# Mutating a nanobody against thioredoxin-dependent peroxiredoxin

Target, thioredoxin-dependent peroxiredoxin: MLREGDKMPKFALPDQNGDIIKSSKFKGKPLVVYFYPRDSTPGCTKEACSFRDVYADYKKRGITVIGISADTVASHENFARKNKLSIILLSDPDKEVIKAFGALGEKKMFGKTYMGILRSTFAVGADGIIKKVFPKVKPEGHGGEVLKAFEGKS

Starting nanobody (VHH): EVQLLESGGGEVQPGGSLRLSCAASGFTFSDQSMSWYRQAPGKQREWVSTIKAIGTTKYAESVKGRFTISRDNAKNTLYLQMSSLRAEDTAVYYCAKRKGPGGYGPGSDPPLFYWGQGTLVTVKP

Predicted complex (target, then binder):
Amino acid sequence: MLREGDKMPKFALPDQNGDIIKSSKFKGKPLVVYFYPRDSTPGCTKEACSFRDVYADYKKRGITVIGISADTVASHENFARKNKLSIILLSDPDKEVIKAFGALGEKKMFGKTYMGILRSTFAVGADGIIKKVFPKVKPEGHGGEVLKAFEGKS
Amino acid sequence: EVQLLESGGGEVQPGGSLRLSCAASGFTFSDQSMSWYRQAPGKQREWVSTIKAIGTTKYAESVKGRFTISRDNAKNTLYLQMSSLRAEDTAVYYCAKRKGPGGYGPGSDPPLFYWGQGTLVTVKP
């Protein structure tokens, strides 16, 4: 998994509206990039809603919030519409960007080990450098928790 | 600055065909979903078709099987091939691009579009 001080990987992925969002669009601007396993599950819904519930504060500070999963564009559109999500959702079905952040790793389910998307969050400064890593996210209140990473030190 | 310029409108008889074009500039065309809307006299502007940057197409039920949206990214041009035209297709047709990644939730701006000036399609009785 990428660490604090690492440069954010480049990406070019479709959002829930079918537009390609490139990482270069955010040069000079702070960014939150978070990874989650799958649309419309209870944990992933709670996590996305935690960003929605404080989105006005992110917008006021000029901070863009991006969620990335391997779900399709159509799945993201439905997820965002049903939950009234304010954030950008990027589709990474080949997991190239997920792997580049190191957000793909070993997980256990019913005693079996498999490779899955690690629920993680990266607070990225305007210089494109990762300022804070949340390597094991608990969904509850997470949007407010991440916002504090931008309040501490300039 | 974003610019959209529609062309190819005109008069046709019922059952006829037209091809509309929209020349686009001021943004990276290949990254954007592009749409056609239309507005008949005295009516609200209505969605016709969308082509996403990833190539997926969608159509309003009233035009499915008769209209084909396409794009030429090398020419920054959006197209609408219209066939089997009917009197109810008479409208000004607009090319549209989303202004930003608008959302659905609190604090989001509503979806806003850049529009062209439109091109008139008249299907004669």

The site has two adjoining parts. The binder's CDR1 and CDR2 loops mainly meet the strands and turn running from target Pro14 to Lys22. CDR3 lies along target Lys84 to Ile88 and reaches the helices carrying Arg52, Lys59 and Glu77 to Arg81. Numbering is sequential along each chain and follows no antibody scheme.

All structures and binding effects described here are computed, and none has been measured. Each mutant is built on and compared with the template, the best design so far, which is initially the starting nanobody.

## 1. Gly107Glu

In CDR3, the backbone of Gly107 hydrogen-bonds to target Lys59. The mutation is predicted to be neutral, and the template stays.

Glu107 finds no lasting partner. The loop gains contacts with target Asp15, Ile21 and Lys25, but loses packing against Arg52 and hydrogen bonds to Lys84 and Ser86. These changes may roughly cancel.

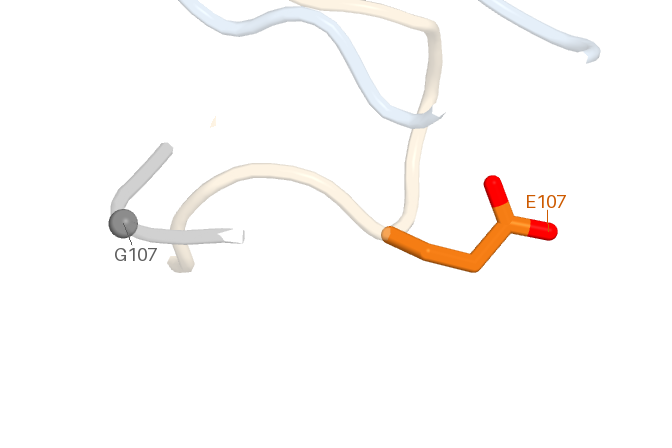
Gly107Glu with the old binder laid onto the new pose; old side chains are gray, new ones orange and target residues blue, though none is near enough to appear here. In every panel, a dashed line is a polar contact in that particular model; the description keeps to bonds found in a majority of the models.

## 2. Pro101Arg + Tyr104Arg

Pro101 in CDR3 rests against target Ile88, while Tyr104 hydrogen-bonds to target Glu77 and lies against Ala80, Arg81 and Lys84. Predicted binding is weaker, so the pair is dropped.

The mutant cannot be placed reliably on the target. Two positive charges may be poor substitutes for rings on a surface rich in lysine and arginine, but their separate effects are unknown.

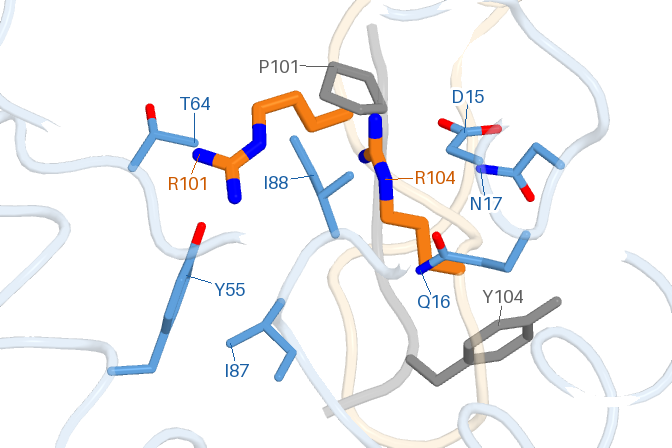
Pro101Arg + Tyr104Arg laid onto the template's pose, with target residues including Asn17, Tyr55 and Ile88.

## 3. Gln32Tyr + Ser33Ala

In CDR1, Gln32 only grazes target Asp19. Ser33 hydrogen-bonds to the backbone of target Asn17 and Gly18, and bonds to Asp19 through both its side chain and its backbone. The mutant comes out ahead in the prediction and becomes the template.

Tyr32 packs against Asp19, and Ala33 sits on Gly18 while keeping the backbone bond to Asp19. Closer packing may outweigh the lost hydroxyl bonds, since a buried polar group must first give up its bonds to water. The gain belongs to the pair.

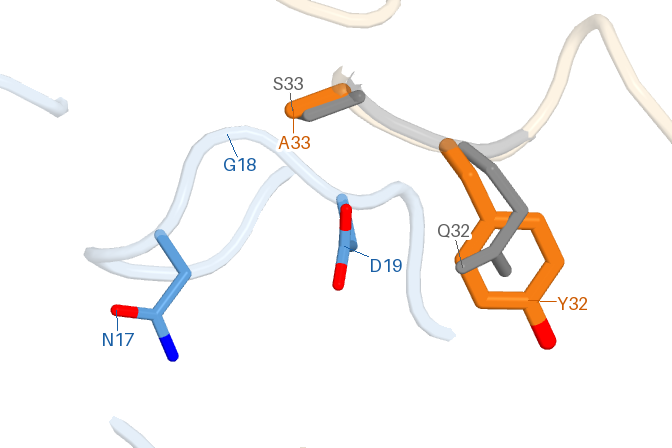
Gln32Tyr + Ser33Ala beside target Asn17, Gly18 and Asp19.

## 4. Gly105Glu + Pro106Leu

Gly105 in CDR3 shares a backbone hydrogen bond with target Lys84. Its neighbour Pro106 leans on target Arg52 and bonds through its backbone to Ser86. This mutant is expected to be a weaker binder and is set aside.

The pose shifts, leaving Glu105 without a stable contact and Leu106 just brushing target Tyr55 and Ser86. Binder Tyr104 also loses its packing against target Ala80, Arg81 and Lys84, so the cost may lie in how this pair disturbs the surrounding loop.

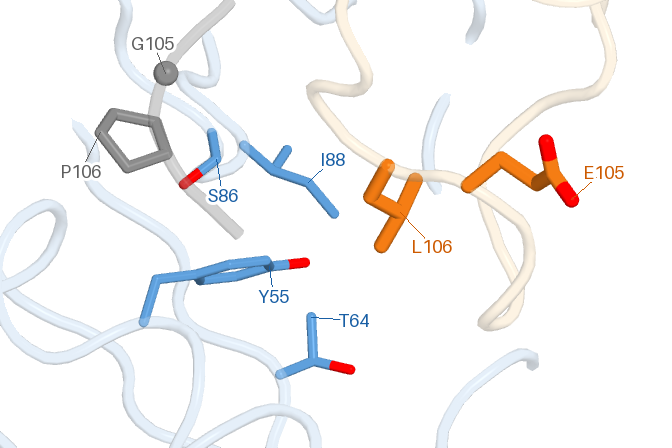
Gly105Glu + Pro106Leu with the old binder laid onto the new pose, near target Tyr55, Thr64, Ser86 and Ile88.

## 5. Asp31His + Gly105Phe

Asp31 in CDR1 forms a salt bridge with target Lys22 and meets Ile20 through packing and a backbone hydrogen bond. Gly105 has its backbone bond to target Lys84. Predicted affinity is far lower, and neither mutation is kept.

No dependable pose emerges. Histidine lacks the negative charge that pairs with Lys22, a plausible cause, although the bulky phenylalanine may contribute.

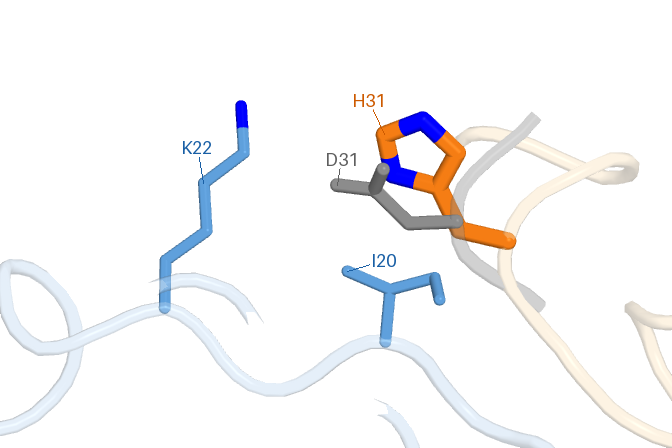
Asp31His beside target Ile20 and Lys22.

## 6. Ile54Leu + Pro101Tyr

In the template, Ile54 of CDR2 makes only glancing contact with target Pro14. Pro101 touches target Ile88 and has a backbone hydrogen bond to Asn17. Predicted binding is stronger, and both mutations enter the template.

Leu54 packs against target Pro14 and Ile20, while Tyr101 spans target Ile21, Lys25 and Ile88. New hydrogen bonds join binder Tyr32 to target Lys25 and the backbone of binder Gly103 to that of target Ser86. Binder Tyr104 loses its packing against target Lys84, and Gly105 its bond there. Fuller coverage of nonpolar surface probably helps, though neither mutation can be credited alone.

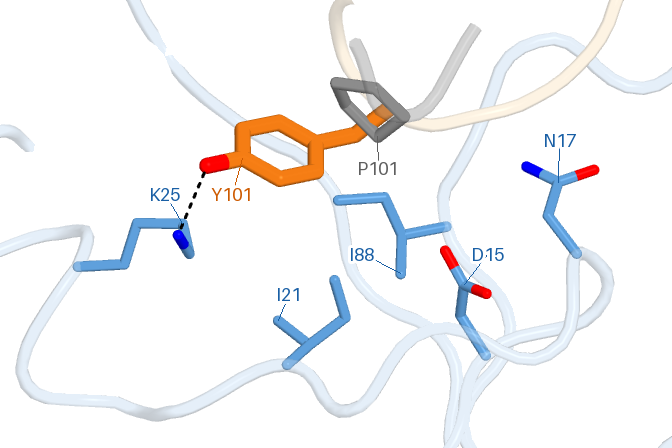
Pro101Tyr among target Asp15, Asn17, Ile21, Lys25 and Ile88.

## 7. Asp31Tyr + Gly105Ala

Asp31 holds target Ile20 and Lys22 as before, whereas Gly105 now only skims target Lys84, Leu85 and Ser86. The pair is predicted to be strongly deleterious and is discarded.

Tyr31 keeps the backbone bond to Ile20, packs against Ile20 and Lys22, and hydrogen-bonds to Lys22. Ala105 stays at the margin. The clearest loss is the salt bridge, suggesting that neutral contacts cannot replace the charge pair, although the two mutations are not separated.

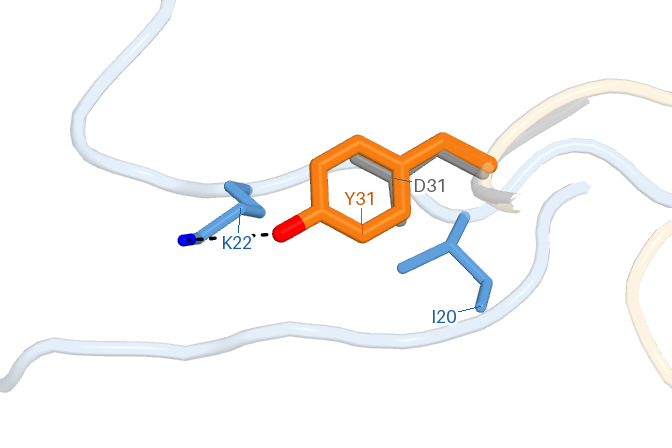
Asp31Tyr next to target Ile20 and Lys22.

## 8. Pro106Gln

Pro106 still lies against target Arg52, with a backbone bond to Ser86. Predicted affinity is essentially unchanged, so proline stays.

Gln106 makes no persistent contact, but hydrogen bonds appear from binder Arg98 to target Asn17 and from the backbone of binder Gly102 to target Asp15. The loop seems able to compensate elsewhere.

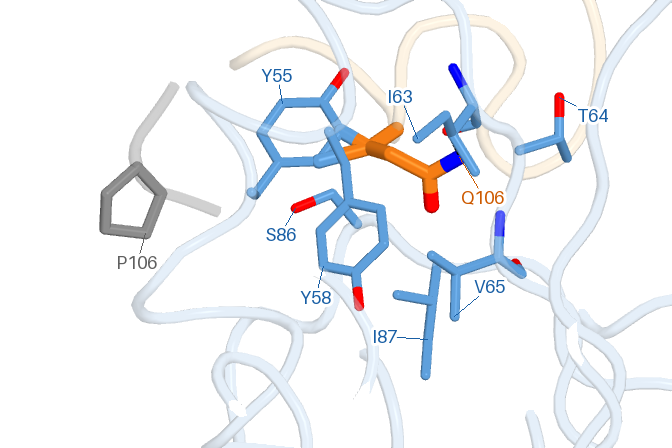
Pro106Gln with the old binder laid onto the new pose, near target residues including Tyr55, Tyr58 and Ser86.

## 9. Lys52Leu + Gly107Thr

Lys52 in CDR2 rests on target Gly18, and Gly107 lightly touches target Tyr55 and Lys59. The mutant comes out level in the prediction and is not adopted.

Leu52 also rests on Gly18, while Thr107 has no regular partner. With one contact preserved and only marginal ones lost, the interface probably changes little.

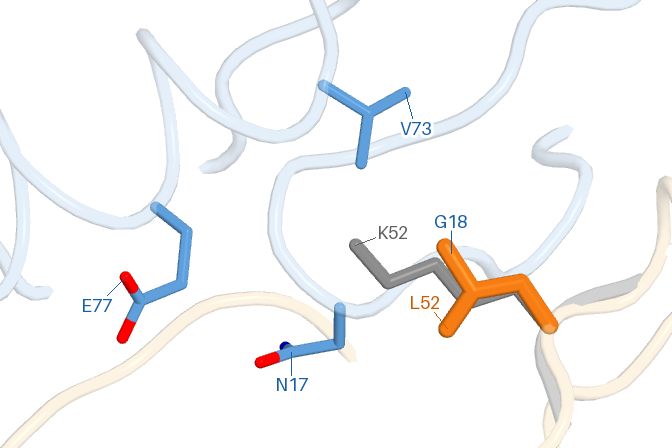
Lys52Leu with target Asn17, Gly18, Val73 and Glu77.

## 10. Ala53His

Ala53 in CDR2 bonds backbone to backbone with target Gly18 and packs against Ile20. The mutant is expected to be a much weaker binder, and alanine is retained.

Its pose is too uncertain to give contacts. With the two backbones so close, there is probably room for a methyl group but not an imidazole ring.

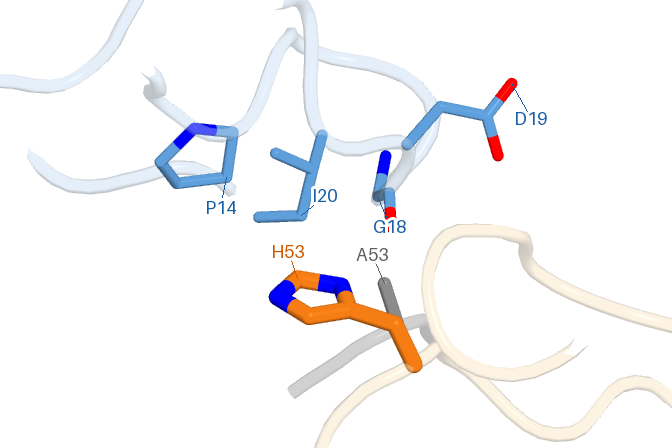
Ala53His with target Pro14, Gly18, Asp19 and Ile20.

## 11. Ala53Asp + Asp109Glu

Ala53 contacts target Gly18 and Ile20, and Asp109 in CDR3 forms a salt bridge with target Lys59. Predicted binding is far weaker, leaving the template as it is.

Again there is no trustworthy pose. Glu109 preserves the charge, whereas Asp53 would press a carboxylate against nonpolar Ile20, near target Asp19. Position 53 is the likelier cause, but a cost from the longer acid at 109 cannot be excluded.

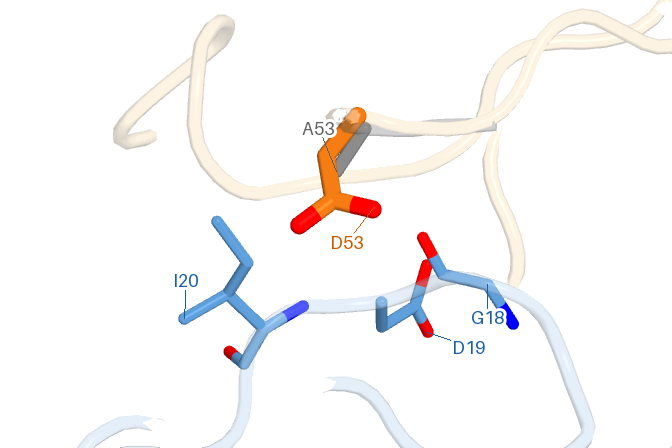
Ala53Asp laid onto the template's pose, beside target Gly18, Asp19 and Ile20.

## 12. Gly105Thr

Gly105 sits loosely beside target Lys84, Leu85 and Ser86. Threonine is predicted to be neutral and is not carried forward.

Thr105 only brushes Ser86, so this position appears to have spare room. That tolerance points to Asp31Tyr as the main liability in mutant 7.

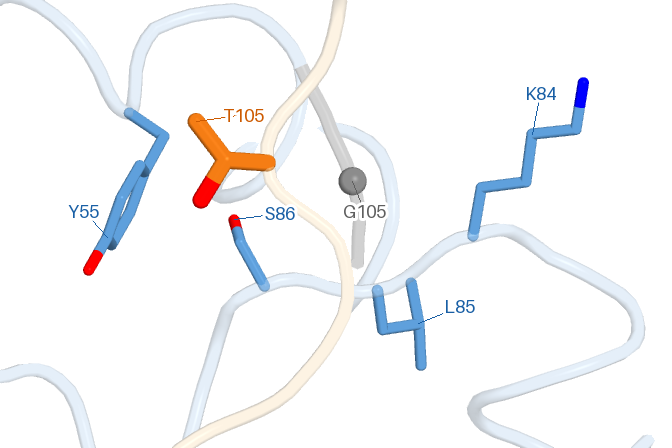
Gly105Thr near target Tyr55, Lys84, Leu85 and Ser86.

## 13. Gly105Leu + Pro106Ile

Gly105 has only its light contacts with target Lys84 to Ser86, while Pro106 engages target Arg52 and Ser86. Predicted binding is about the same, and the template stands.

Neither new residue keeps hold of the target, suggesting that these contacts are dispensable here. The contrast with mutant 4 may reflect the different side chains or the earlier template, in which Gly105 still bonds to Lys84.

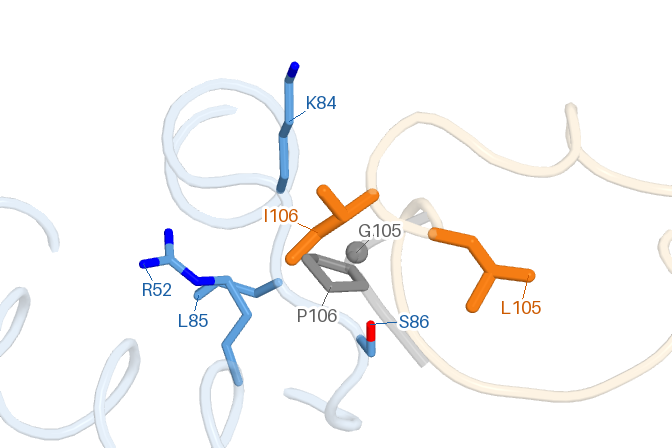
Gly105Leu + Pro106Ile with target Arg52, Lys84, Leu85 and Ser86.

## 14. Ala53Gly + Ser108Asp

Ala53 bonds to target Gly18 and touches Ile20, while Ser108 in CDR3 hydrogen-bonds to target Ser86. The mutant comes out far behind in the prediction and is dropped.

Gly53 keeps the backbone bond but has no methyl group to set against Ile20. Asp108 hardly reaches Ser86, and binder Gly103 loses its bond to that residue, though binder Arg98 gains one to target Asn17. Both parts of the site lose contacts, so either mutation could be responsible.

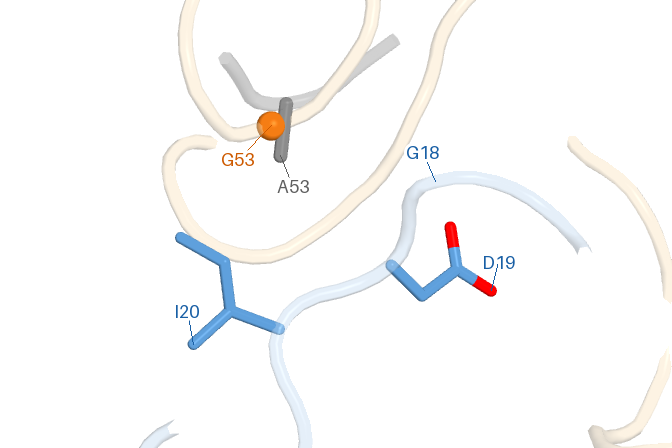
Ala53Gly beside target Gly18, Asp19 and Ile20.

## 15. Lys52Gln

Binder Lys52 lies against target Gly18. Predicted affinity is higher with glutamine, and this mutant becomes the template.

Gln52 lies against Gly18 too, so the contacts do not explain the gain. Removing the charge seems insufficient, since leucine brings no benefit in mutant 9, albeit alongside another mutation. A neutral but polar side chain may suit this spot better.

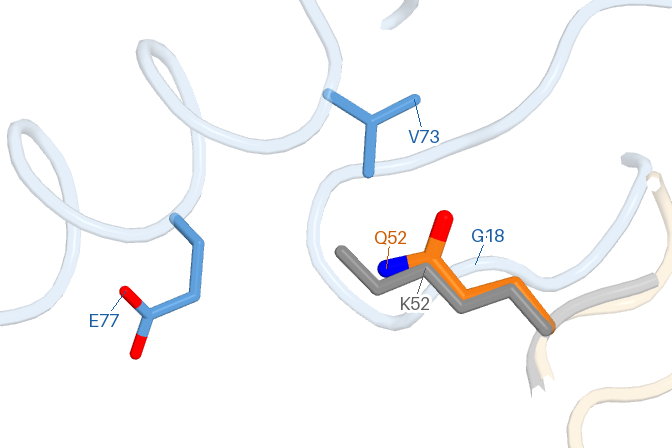
Lys52Gln with target Gly18, Val73 and Glu77.

## 16. Asp31Lys

Asp31 has its backbone bond to target Ile20 and its salt bridge to Lys22. Reversing the charge is predicted to be strongly deleterious, so aspartate stays.

The mutant has no well-defined pose. Lys31 would face another positive charge in Lys22, turning attraction into repulsion. This single mutation supports the inference that losing the acid also hurts mutants 5 and 7.

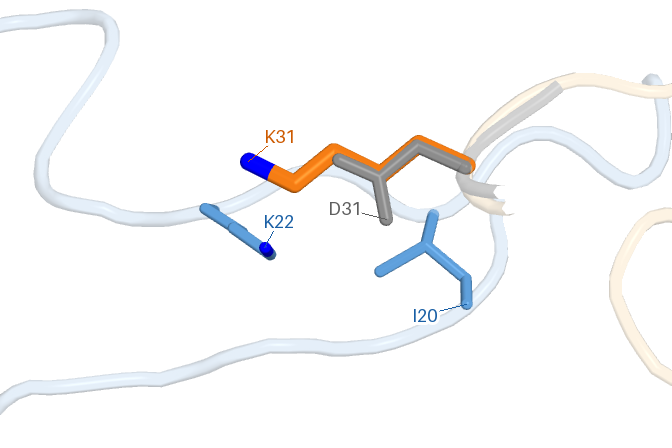
Asp31Lys laid onto the template's pose, beside target Ile20 and Lys22.

## 17. Tyr32His

Tyr32 packs against target Asp19 and hydrogen-bonds to Lys25. Predicted affinity holds roughly steady, and the template keeps tyrosine.

His32 only grazes Asp19 and lacks the bond to Lys25. The tyrosine's contacts therefore seem to add little in this template, which hints, without proving it, that Ser33Ala matters more in mutant 3.

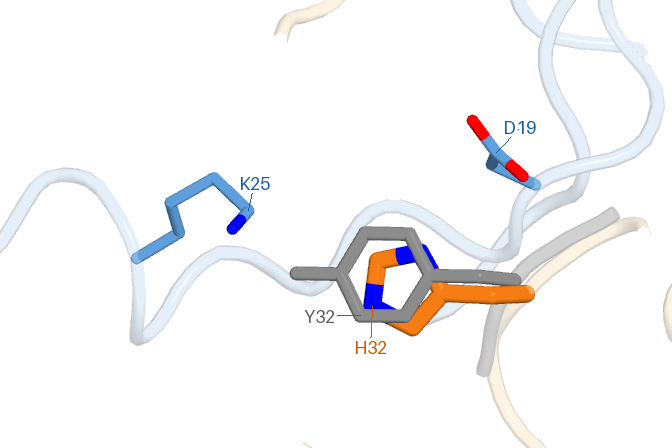
Tyr32His with target Asp19 and Lys25.

## The final design

The best design is mutant 15, which carries Gln32Tyr + Ser33Ala + Lys52Gln + Ile54Leu + Pro101Tyr. It is expected to be a much stronger binder than the starting nanobody, and its interface is predicted with confidence.

Final sequence: EVQLLESGGGEVQPGGSLRLSCAASGFTFSDYAMSWYRQAPGKQREWVSTIQALGTTKYAESVKGRFTISRDNAKNTLYLQMSSLRAEDTAVYYCAKRKGYGGYGPGSDPPLFYWGQGTLVTVKP

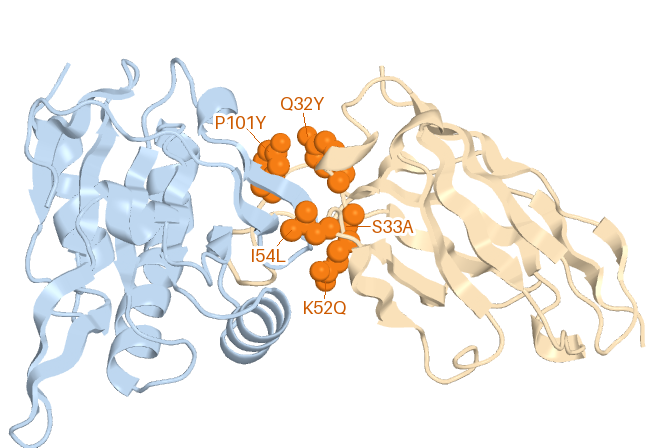
The whole final complex, with the target pale blue, the binder pale orange and the side chains that differ from the start shown as orange spheres.

## What this target wants from a binder

The predictions favor a close fit to target Gly18 through Lys22, held by backbone hydrogen bonds from binder positions 31, 33 and 53. The clearest preferences are an acid at 31, facing target Lys22, and alanine at 53, whose small side chain meets target Ile20. Glutamine is favored over lysine at binder position 52.

Packing extends this core. Tyrosine at 32 and alanine at 33 are favored together over target Gly18 and Asp19, although histidine serves about as well at 32. Leucine at 54 and tyrosine at 101 are likewise favored as a pair, the first covering target Pro14 and Ile20 and the second Ile21, Lys25 and Ile88.

Further along CDR3, the final design uses backbone bonds to target Leu85 and Ser86 and a salt bridge from binder Asp109 to target Lys59. Binder positions 105 to 107 accept several substitutions without predicted gain. Binder Tyr104, Ser108 and Asp109 change only in unfavorable pairs, so keeping them is prudent, though their individual worth is unknown.

The predictions argue against removing or reversing the charge at 31, and against a bulky side chain at 53, probably along with aspartate or glycine there. They also disfavor paired arginines at 101 and 104 and, in the template where it is tried, Gly105Glu + Pro106Leu.